Scientist: How does a small protein grip exposed strands, where greasy side chains need covering but backbone groups need hydrogen-bond partners? That is the problem on the sporulation protein YqfC from Anaerofustis.

The target sequence is: MKNFINDTKEKLTKSLQLPEEILLEKLNIEIMGNEKMNIINHKGIIFYSPENIRINTSSGLLSINGKDLLLSTLISEELIIEGQITSIEYII

The starting minibinder is: MKPPYVQINEKIEKDGEEYIAIASASLNKKGKYEFVVLSGSYSGKEAYYIPPIEVDEEDISDILEFAEELPEEAGEILKKVIKELQ

Modelled complex:
Amino acid sequence: MKNFINDTKEKLTKSLQLPEEILLEKLNIEIMGNEKMNIINHKGIIFYSPENIRINTSSGLLSINGKDLLLSTLISEELIIEGQITSIEYII
Amino acid sequence: MKPPYVQINEKIEKDGEEYIAIASASLNKKGKYEFVVLSGSYSGKEAYYIPPIEVDEEDISDILEFAEELPEEAGEILKKVIKELQ
């Protein structure tokens, strides 16, 4: 009964190899003041700390800097960052 | 509007080191449960993040076995999310 584990590993491989989703599911970023940021259709989180969050997206690596940053929502297609946001930049 | 949703964020201090663990479970548009987990030390340069795990409701208990193969912080937070979901 270990098929679930093997199926999960297979899905991980397929998820990492699906760049064509750019045409069907576009990155959407909503910023509410400097305190809340909603990111839709992200491709995962590279790094998290209360001062810096780095997110993989179809549009590149996104870096959010701030103070007391919290991932108030983290689901497959949506993440919400709350805190004091000081800068937002793409990193190549 | 939004499907049922559980998320737990934990900060863990151990031997002067700070760790973060975040996990969620949500019901997606296909009627399947999606689980997300993120963990790592604050001093590390990368978080441990797994692409979403999608299962039917009857398979949620199998995720407990998968959690045993994850780093301790990630596995434990995932188990807590499953308890809160049920």
């Amino acid at each position: 009964m270990k098929n679930f584990i093997n199926d999960t590993k297979e899905k991980l491989t397929k998820s990492l190899q699906l760049p064509e989703e750019i045409l069907l599911e576009k990155l959407n970023i909503e910023i509410m003041g400097n305190e809340k940021m909603n990111i839709i259709n992200h491709k995962g989180i590279i790094f998290y700390s209360p001062e810096n969050i780095r997110i993989n997206t179809s549009s590149g690596l996104l870096s959010i800097n701030g103070k007391d940053l919290l991932l108030s929502t983290l689901i497959s297609e949506e993440l919400i960052i709350e805190g004091q946001i000081t800068s937002i930049e793409y990193i190549i | 509007m939004k499907p049922p949703y559980v998320q737990i964020n934990e900060k863990i201090e151990k031997d002067g080191e700070e760790y973060i663990a975040i996990a969620s479970a949500s019901l997606n548009k296909k009627g399947k449960y999606e689980f997300v987990v993120l963990s790592g030390s604050y001093s590390g340069k990368e978080a441990y993040y797994i692409p979403p795990i999608e299962v039917d409701e009857e398979d949620i208990s199998d995720i407990l076995e998968f959690a045993e193969e994850l780093p301790e912080e990630a596995g434990e937070i995932l188990k807590k999310v499953i308890k809160e979901l049920q």

Colleague: Every structure and outcome here is a computed prediction, untested by experiment. Initially, binder Gln7, Asn9 and Ser24 hydrogen-bond to the target backbone between Leu71 and Leu74, while nonpolar side chains cover target Ile45, Tyr48, Leu74 and Ile75.

Scientist: What about V36D with A47P? Binder Val36 rests against target Leu74 and Ile75, and binder Ala47 grazes the target's Ile46 to Tyr48.

Colleague: This variant is expected to reduce affinity, and its placement becomes uncertain. Aspartate probably puts a charge against greasy side chains, while proline removes a backbone hydrogen-bond donor. Either could be responsible.

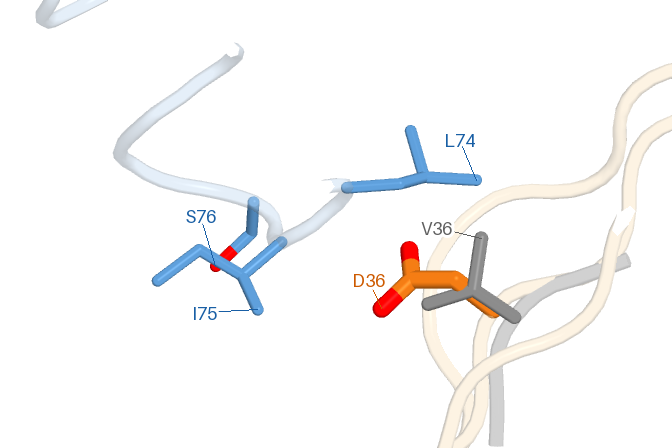
V36D beside target Leu74, Ile75 and Ser76, with old side chains gray, new ones orange and target residues blue in the close-ups. The close-ups each come from a single predicted structure, whose polar contacts are dashed; a bond that most other predictions lack is treated as absent in the text.

Scientist: And V55I with D62E? Both original binder residues contact target Phe4.

Colleague: Predicted affinity is essentially unchanged. Binder Ile55 keeps Phe4, Glu62 reaches target Met1 instead, and binder Glu69 gains a salt bridge with target Lys9. These contacts apparently bring no net benefit, so the starting design stays.

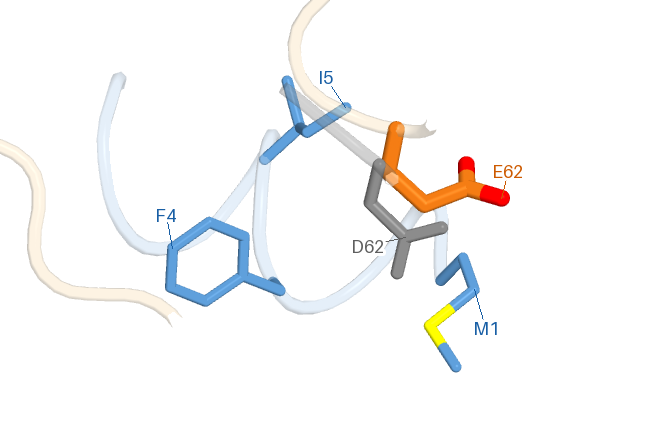
D62E with target Met1, Phe4 and Ile5.

Scientist: Binder Tyr5, on the first strand, leans on target Ile75. What does Y5W do?

Colleague: Affinity is expected to stay about level. Tryptophan touches target Thr73 as well as Ile75, but either ring seems adequate, and Tyr5 stays.

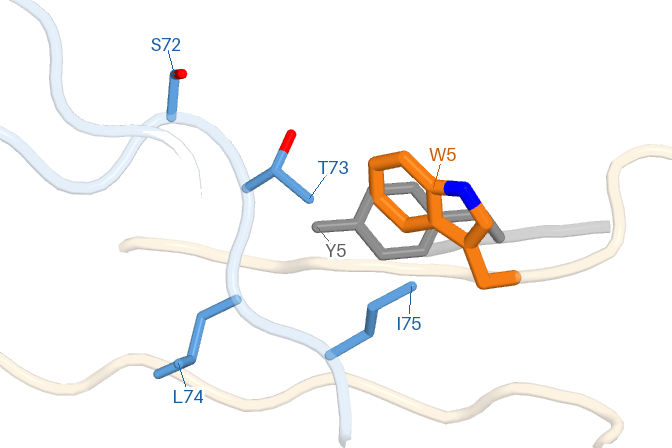
Y5W with target Ser72 through Ile75.

Scientist: What of S24Q with E34D? Binder Ser24 hydrogen-bonds to the backbone of target Leu74, and binder Glu34 to target Ser76.

Colleague: They are expected to reduce affinity sharply, leaving no reliable docking arrangement. Hydrogen bonds depend on reach, so glutamine may be too long or aspartate too short.

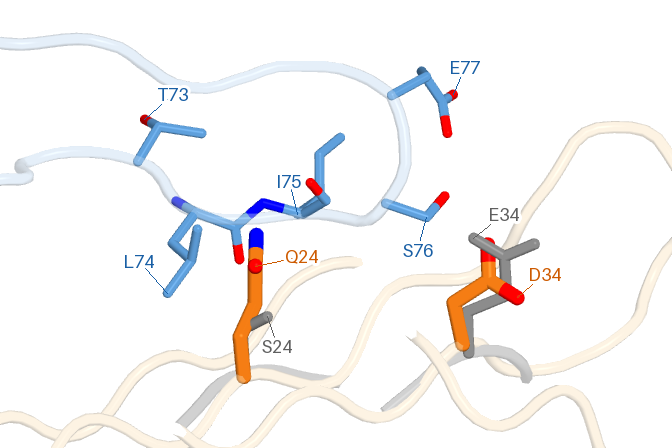
S24Q and E34D laid onto the earlier pose, beside target Thr73 through Glu77.

Scientist: How about S26E with I53T? Binder Ser26 skims target Ile75, and binder Ile53 skims target Phe4 and Thr8.

Colleague: A large loss of affinity is predicted, with no dependable placement. Such faint original contacts explain little, though both edits add polarity near nonpolar target residues.

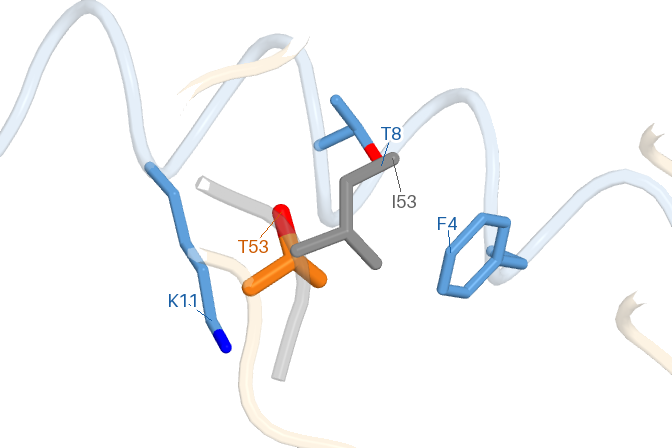
I53T with target Phe4, Thr8 and Lys11.

Scientist: Consider S41P with K45E. Binder Ser41 has no lasting target contact, and Lys45, in the following loop, brushes target Phe47.

Colleague: The pair is expected to enhance affinity and becomes the current lead. Binder Pro41 lightly meets target Phe47 and Tyr48, and Glu45 lightly meets target Ile46 and Phe47. Proline may steady the loop, or the charge reversal may suit nearby target Arg54; their effects cannot be separated.

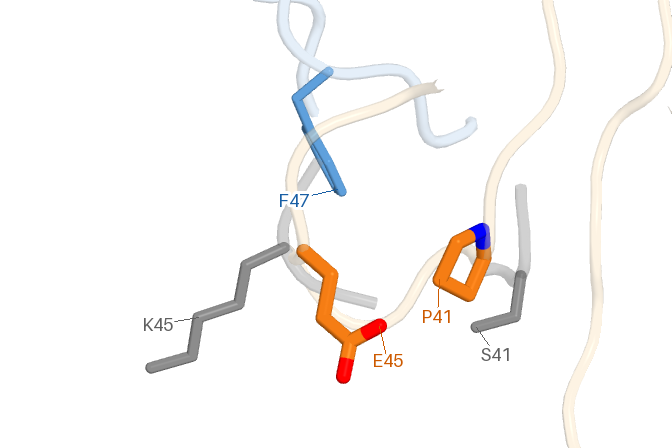
K45E and S41P near target Phe47.

Scientist: What about adding K2R and Y42F? Binder Lys2 makes no sustained contact, while Tyr42 covers target Tyr48, Ser49 and Pro50.

Colleague: Together they are expected to enhance affinity, and both enter the current lead. Binder Arg2 stays clear, Phe42 covers the same patch, and binder Glu45 gains a backbone hydrogen bond to target Arg54. Dropping the hydroxyl may suit this largely nonpolar patch, but neither edit appears alone.

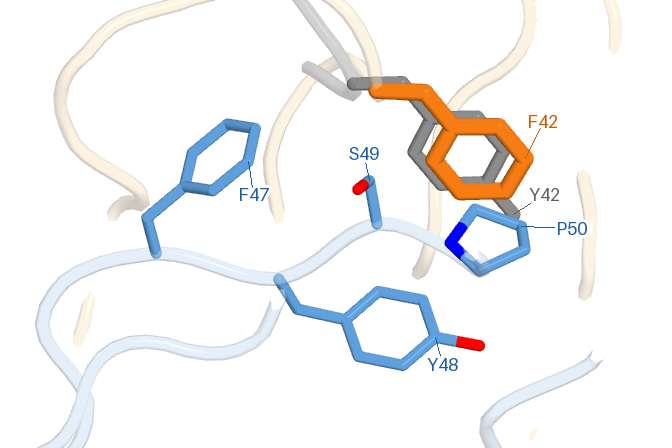
Y42F with target Phe47 through Pro50.

Scientist: And E34R with E45Q? These binder glutamates hydrogen-bond to target Ser76 and, through backbone, to target Arg54.

Colleague: Expected affinity falls steeply, and the binder has no convincing position. Arginine may disrupt the Ser76 bond, while glutamine removes a negative charge near Arg54. Both edits at position 34 come with partners, so its role remains an inference.

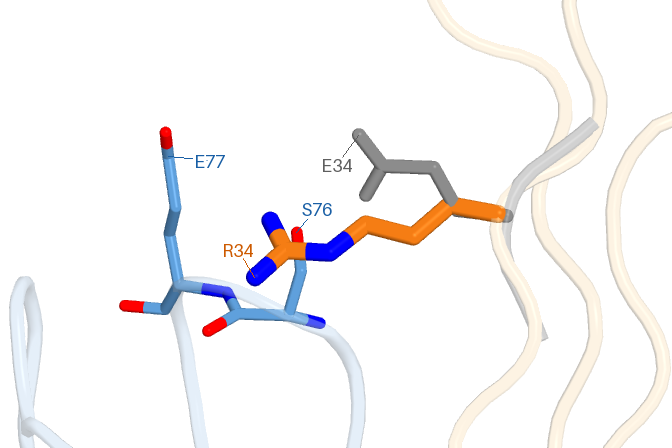
E34R laid onto the earlier pose, beside target Ser76 and Glu77.

Scientist: Binder Gly44, in the loop, just grazes target Phe47. What happens with G44W?

Colleague: That edit alone is expected to reduce affinity greatly. Tryptophan still only grazes Phe47, although binder Glu46 now contacts target Ile46. Glycine permits backbone angles that other residues resist, and the loop may need them.

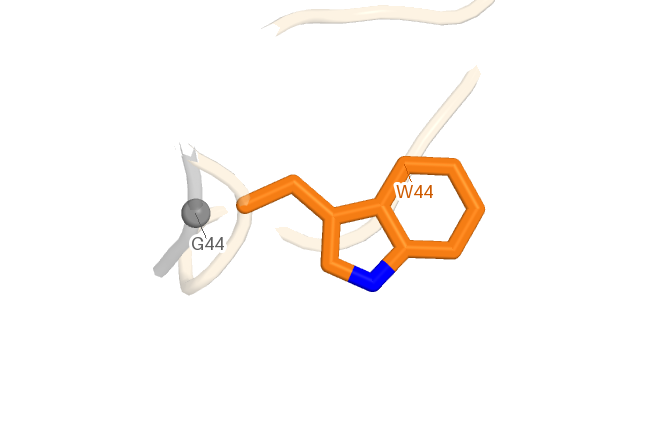
G44W, with the old binder laid onto the new pose and no target residue close enough to draw.

Scientist: What about I82V? Binder Ile82, in the second helix, has no regular contact with the target.

Colleague: It is expected to enhance affinity and joins the current lead. Valine makes no such contact either, so the interface offers no explanation; the binder's own packing may adjust.

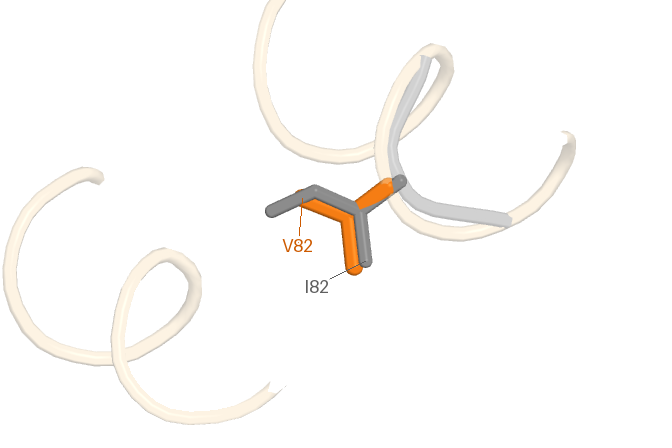
I82V, with the old binder laid onto the new pose and no target residue within drawing range.

Scientist: And E54R with I63F? In the current lead, neither binder position holds a contact with the target.

Colleague: Here the prediction is reduced affinity. Yet binder Arg54 forms a backbone hydrogen bond to target Lys11, binder Phe63 meets target Phe4, and binder Ile53 and Phe66 reach target Thr8. Positive charge near Lys11, or the bulkier ring, may cost more than these contacts return.

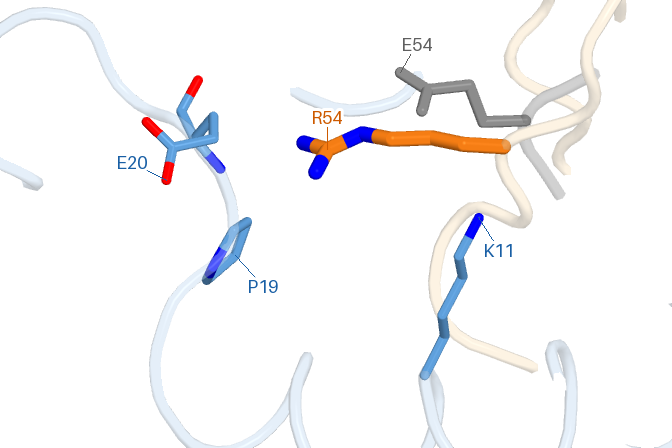
E54R with target Lys11, Pro19 and Glu20.

Scientist: Binder Pro41 lightly touches target Phe47 and Tyr48. How does P41Y fare?

Colleague: It is expected to reduce affinity. Tyrosine touches the same residues just as lightly, which suggests that proline's constraint on the backbone matters more here than aromatic surface.

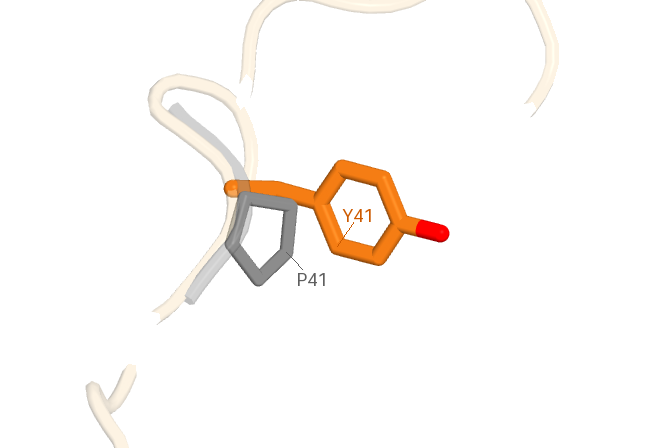
P41Y, with the old binder laid onto the new pose and no target residue near enough to show.

Scientist: What of I22V with E45L? Binder Ile22 sits against target Leu71 and Leu74, and Glu45 has its backbone bond to target Arg54.

Colleague: A marked drop in affinity is expected. Binder Val22 loses Leu71, and Leu45 loses Arg54, merely brushing target Phe47. Despite gains elsewhere, binder Gln7 also loses target Ser72, and binder Leu38 loses Leu74. The shorter side chain or the altered loop may loosen the fit.

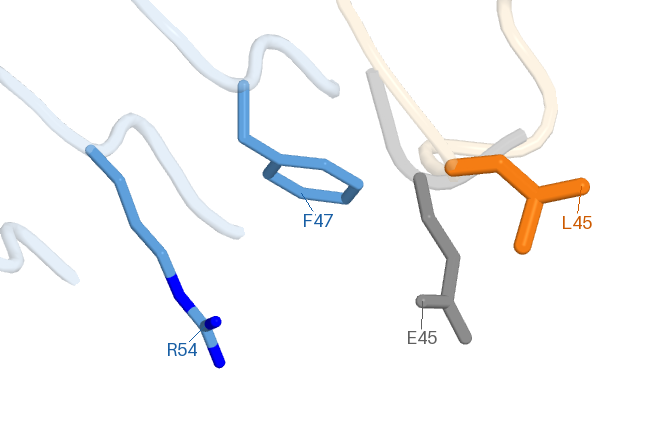
E45L with target Phe47 and Arg54.

Scientist: How about I20N with G44V? Binder Ile20 lies against target Tyr48, and Gly44 skims target Phe47.

Colleague: They are expected to reduce affinity substantially. Asn20 still meets Tyr48 and Val44 grazes target Arg54, but the binder shifts. Its Tyr5 leaves target Ile75, and its Glu45 and Ala47 lose backbone bonds to target Arg54 and Ile46. This fits a need for glycine, though polar asparagine may contribute.

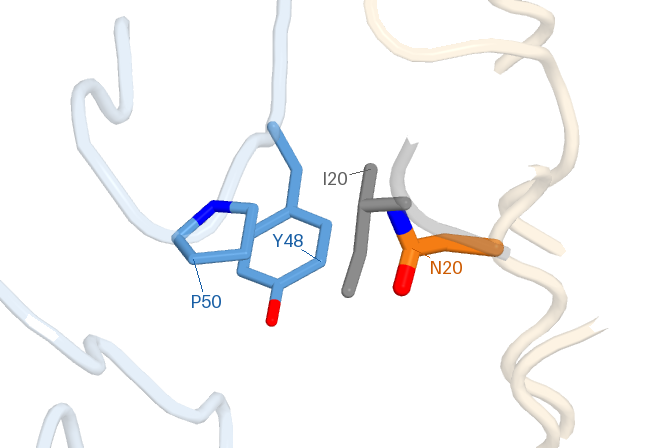
I20N with target Tyr48 and Pro50.

Scientist: And E54D with E65Y? Neither binder glutamate keeps in touch with the target.

Colleague: Predicted affinity goes down. The replacements make no lasting contact either; binder Glu46 gains target Ile46, while binder Glu45 loses its bond to target Arg54. Any effect seems indirect.

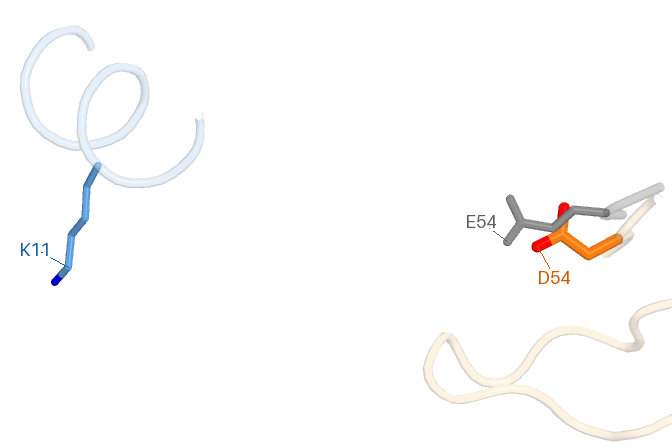
E54D near target Lys11.

Scientist: Returning to binder Ile20, against target Tyr48, what does I20M do?

Colleague: It is expected to reduce affinity. Methionine keeps the contact, so being nonpolar seems insufficient; isoleucine's branched shape may better support the strand and fit the ring.

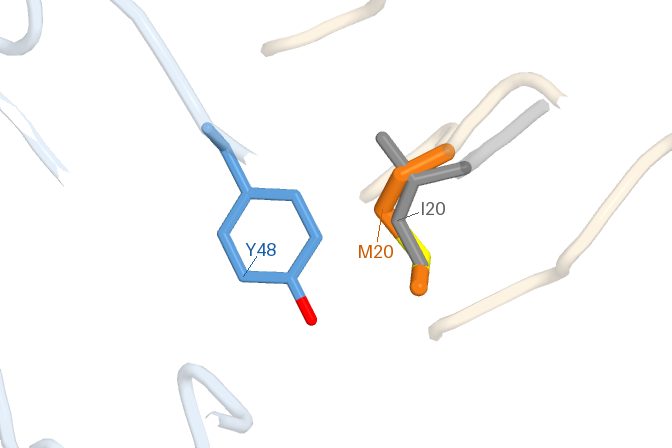
I20M beside target Tyr48.

Scientist: What about F66N? Binder Phe66, in the first helix, has no persistent target contact.

Colleague: Lower affinity is predicted. Asparagine makes none either, so contacts don't explain it. Losing the ring may weaken the binder's core, and asparagine suits helices poorly.

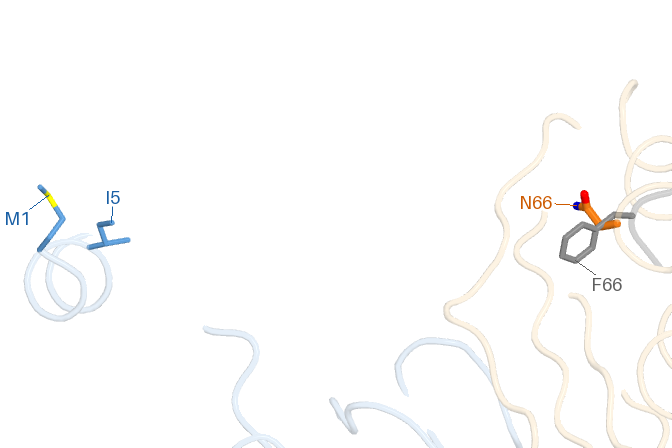
F66N near target Met1 and Ile5.

Scientist: And F42E with Y49W? Binder Phe42 covers target Tyr48 to Pro50, and binder Tyr49 rests on target Gly44 and Ile45.

Colleague: The pair is expected to reduce affinity severely. Binder Glu42 retains only Pro50, while Trp49 keeps its partners and adds target Leu74. Despite other new contacts, binder Tyr5 loses target Ile75 and Glu45 loses target Arg54. Replacing a ring with a charge is a plausible cause, though tryptophan could also displace the binder.

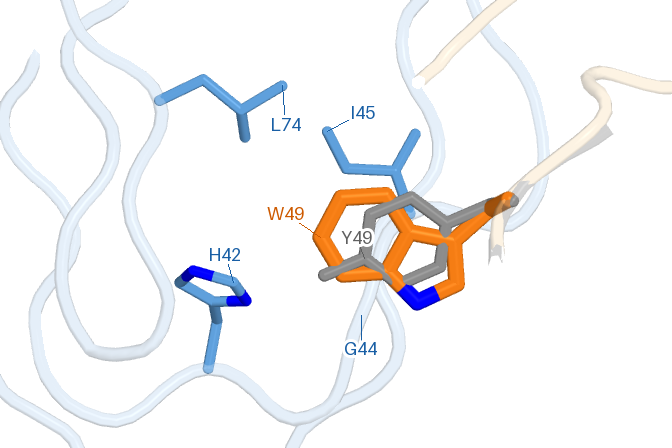
Y49W with target His42, Gly44, Ile45 and Leu74.

Scientist: Which design comes out best overall?

Colleague: The one carrying K2R, S41P, Y42F, K45E and I82V. It is expected to enhance affinity greatly over the start, and its interface is modelled with confidence.

Its sequence is: MRPPYVQINEKIEKDGEEYIAIASASLNKKGKYEFVVLSGPFSGEEAYYIPPIEVDEEDISDILEFAEELPEEAGEILKKVVKELQ

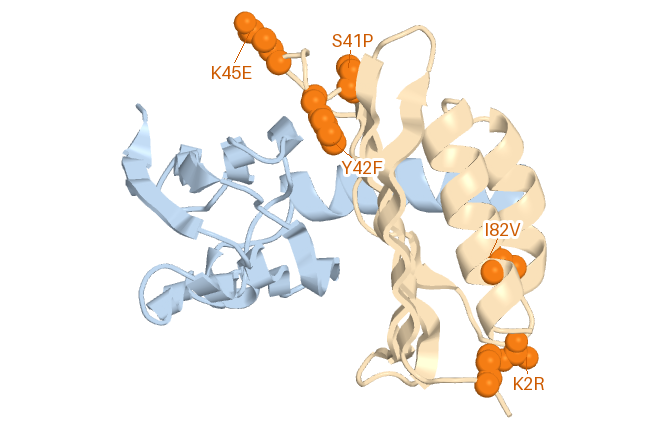
The whole final complex, target pale blue and binder pale orange, with side chains that differ from the start as orange spheres.

Scientist: So what does this target want from a binder?

Colleague: The predictions favor polar side chains of suitable reach along its strand: binder Gln7, Asn9 and Ser24 for the target backbone from Leu71 to Leu74, and binder Glu34 for target Ser76. Around these, they favor nonpolar cover from binder Ile22, Val36 and Leu38 over target Ile45, Leu71, Leu74 and Ile75, with aromatics at binder positions 5 and 49.

At target Tyr48 and its neighbors, they favor binder Ile20 and Phe42, plus a loop shaped by Pro41 and Gly44, where binder Glu45 and Ala47 make backbone bonds to target Arg54 and Ile46. Many of these preferences rest on paired edits or unedited contacts, so they are tentative. The predictions argue against charges on the greasy patches, replacing binder Gly44 or Phe66, and pursuing extra contacts around target Phe4 for their own sake.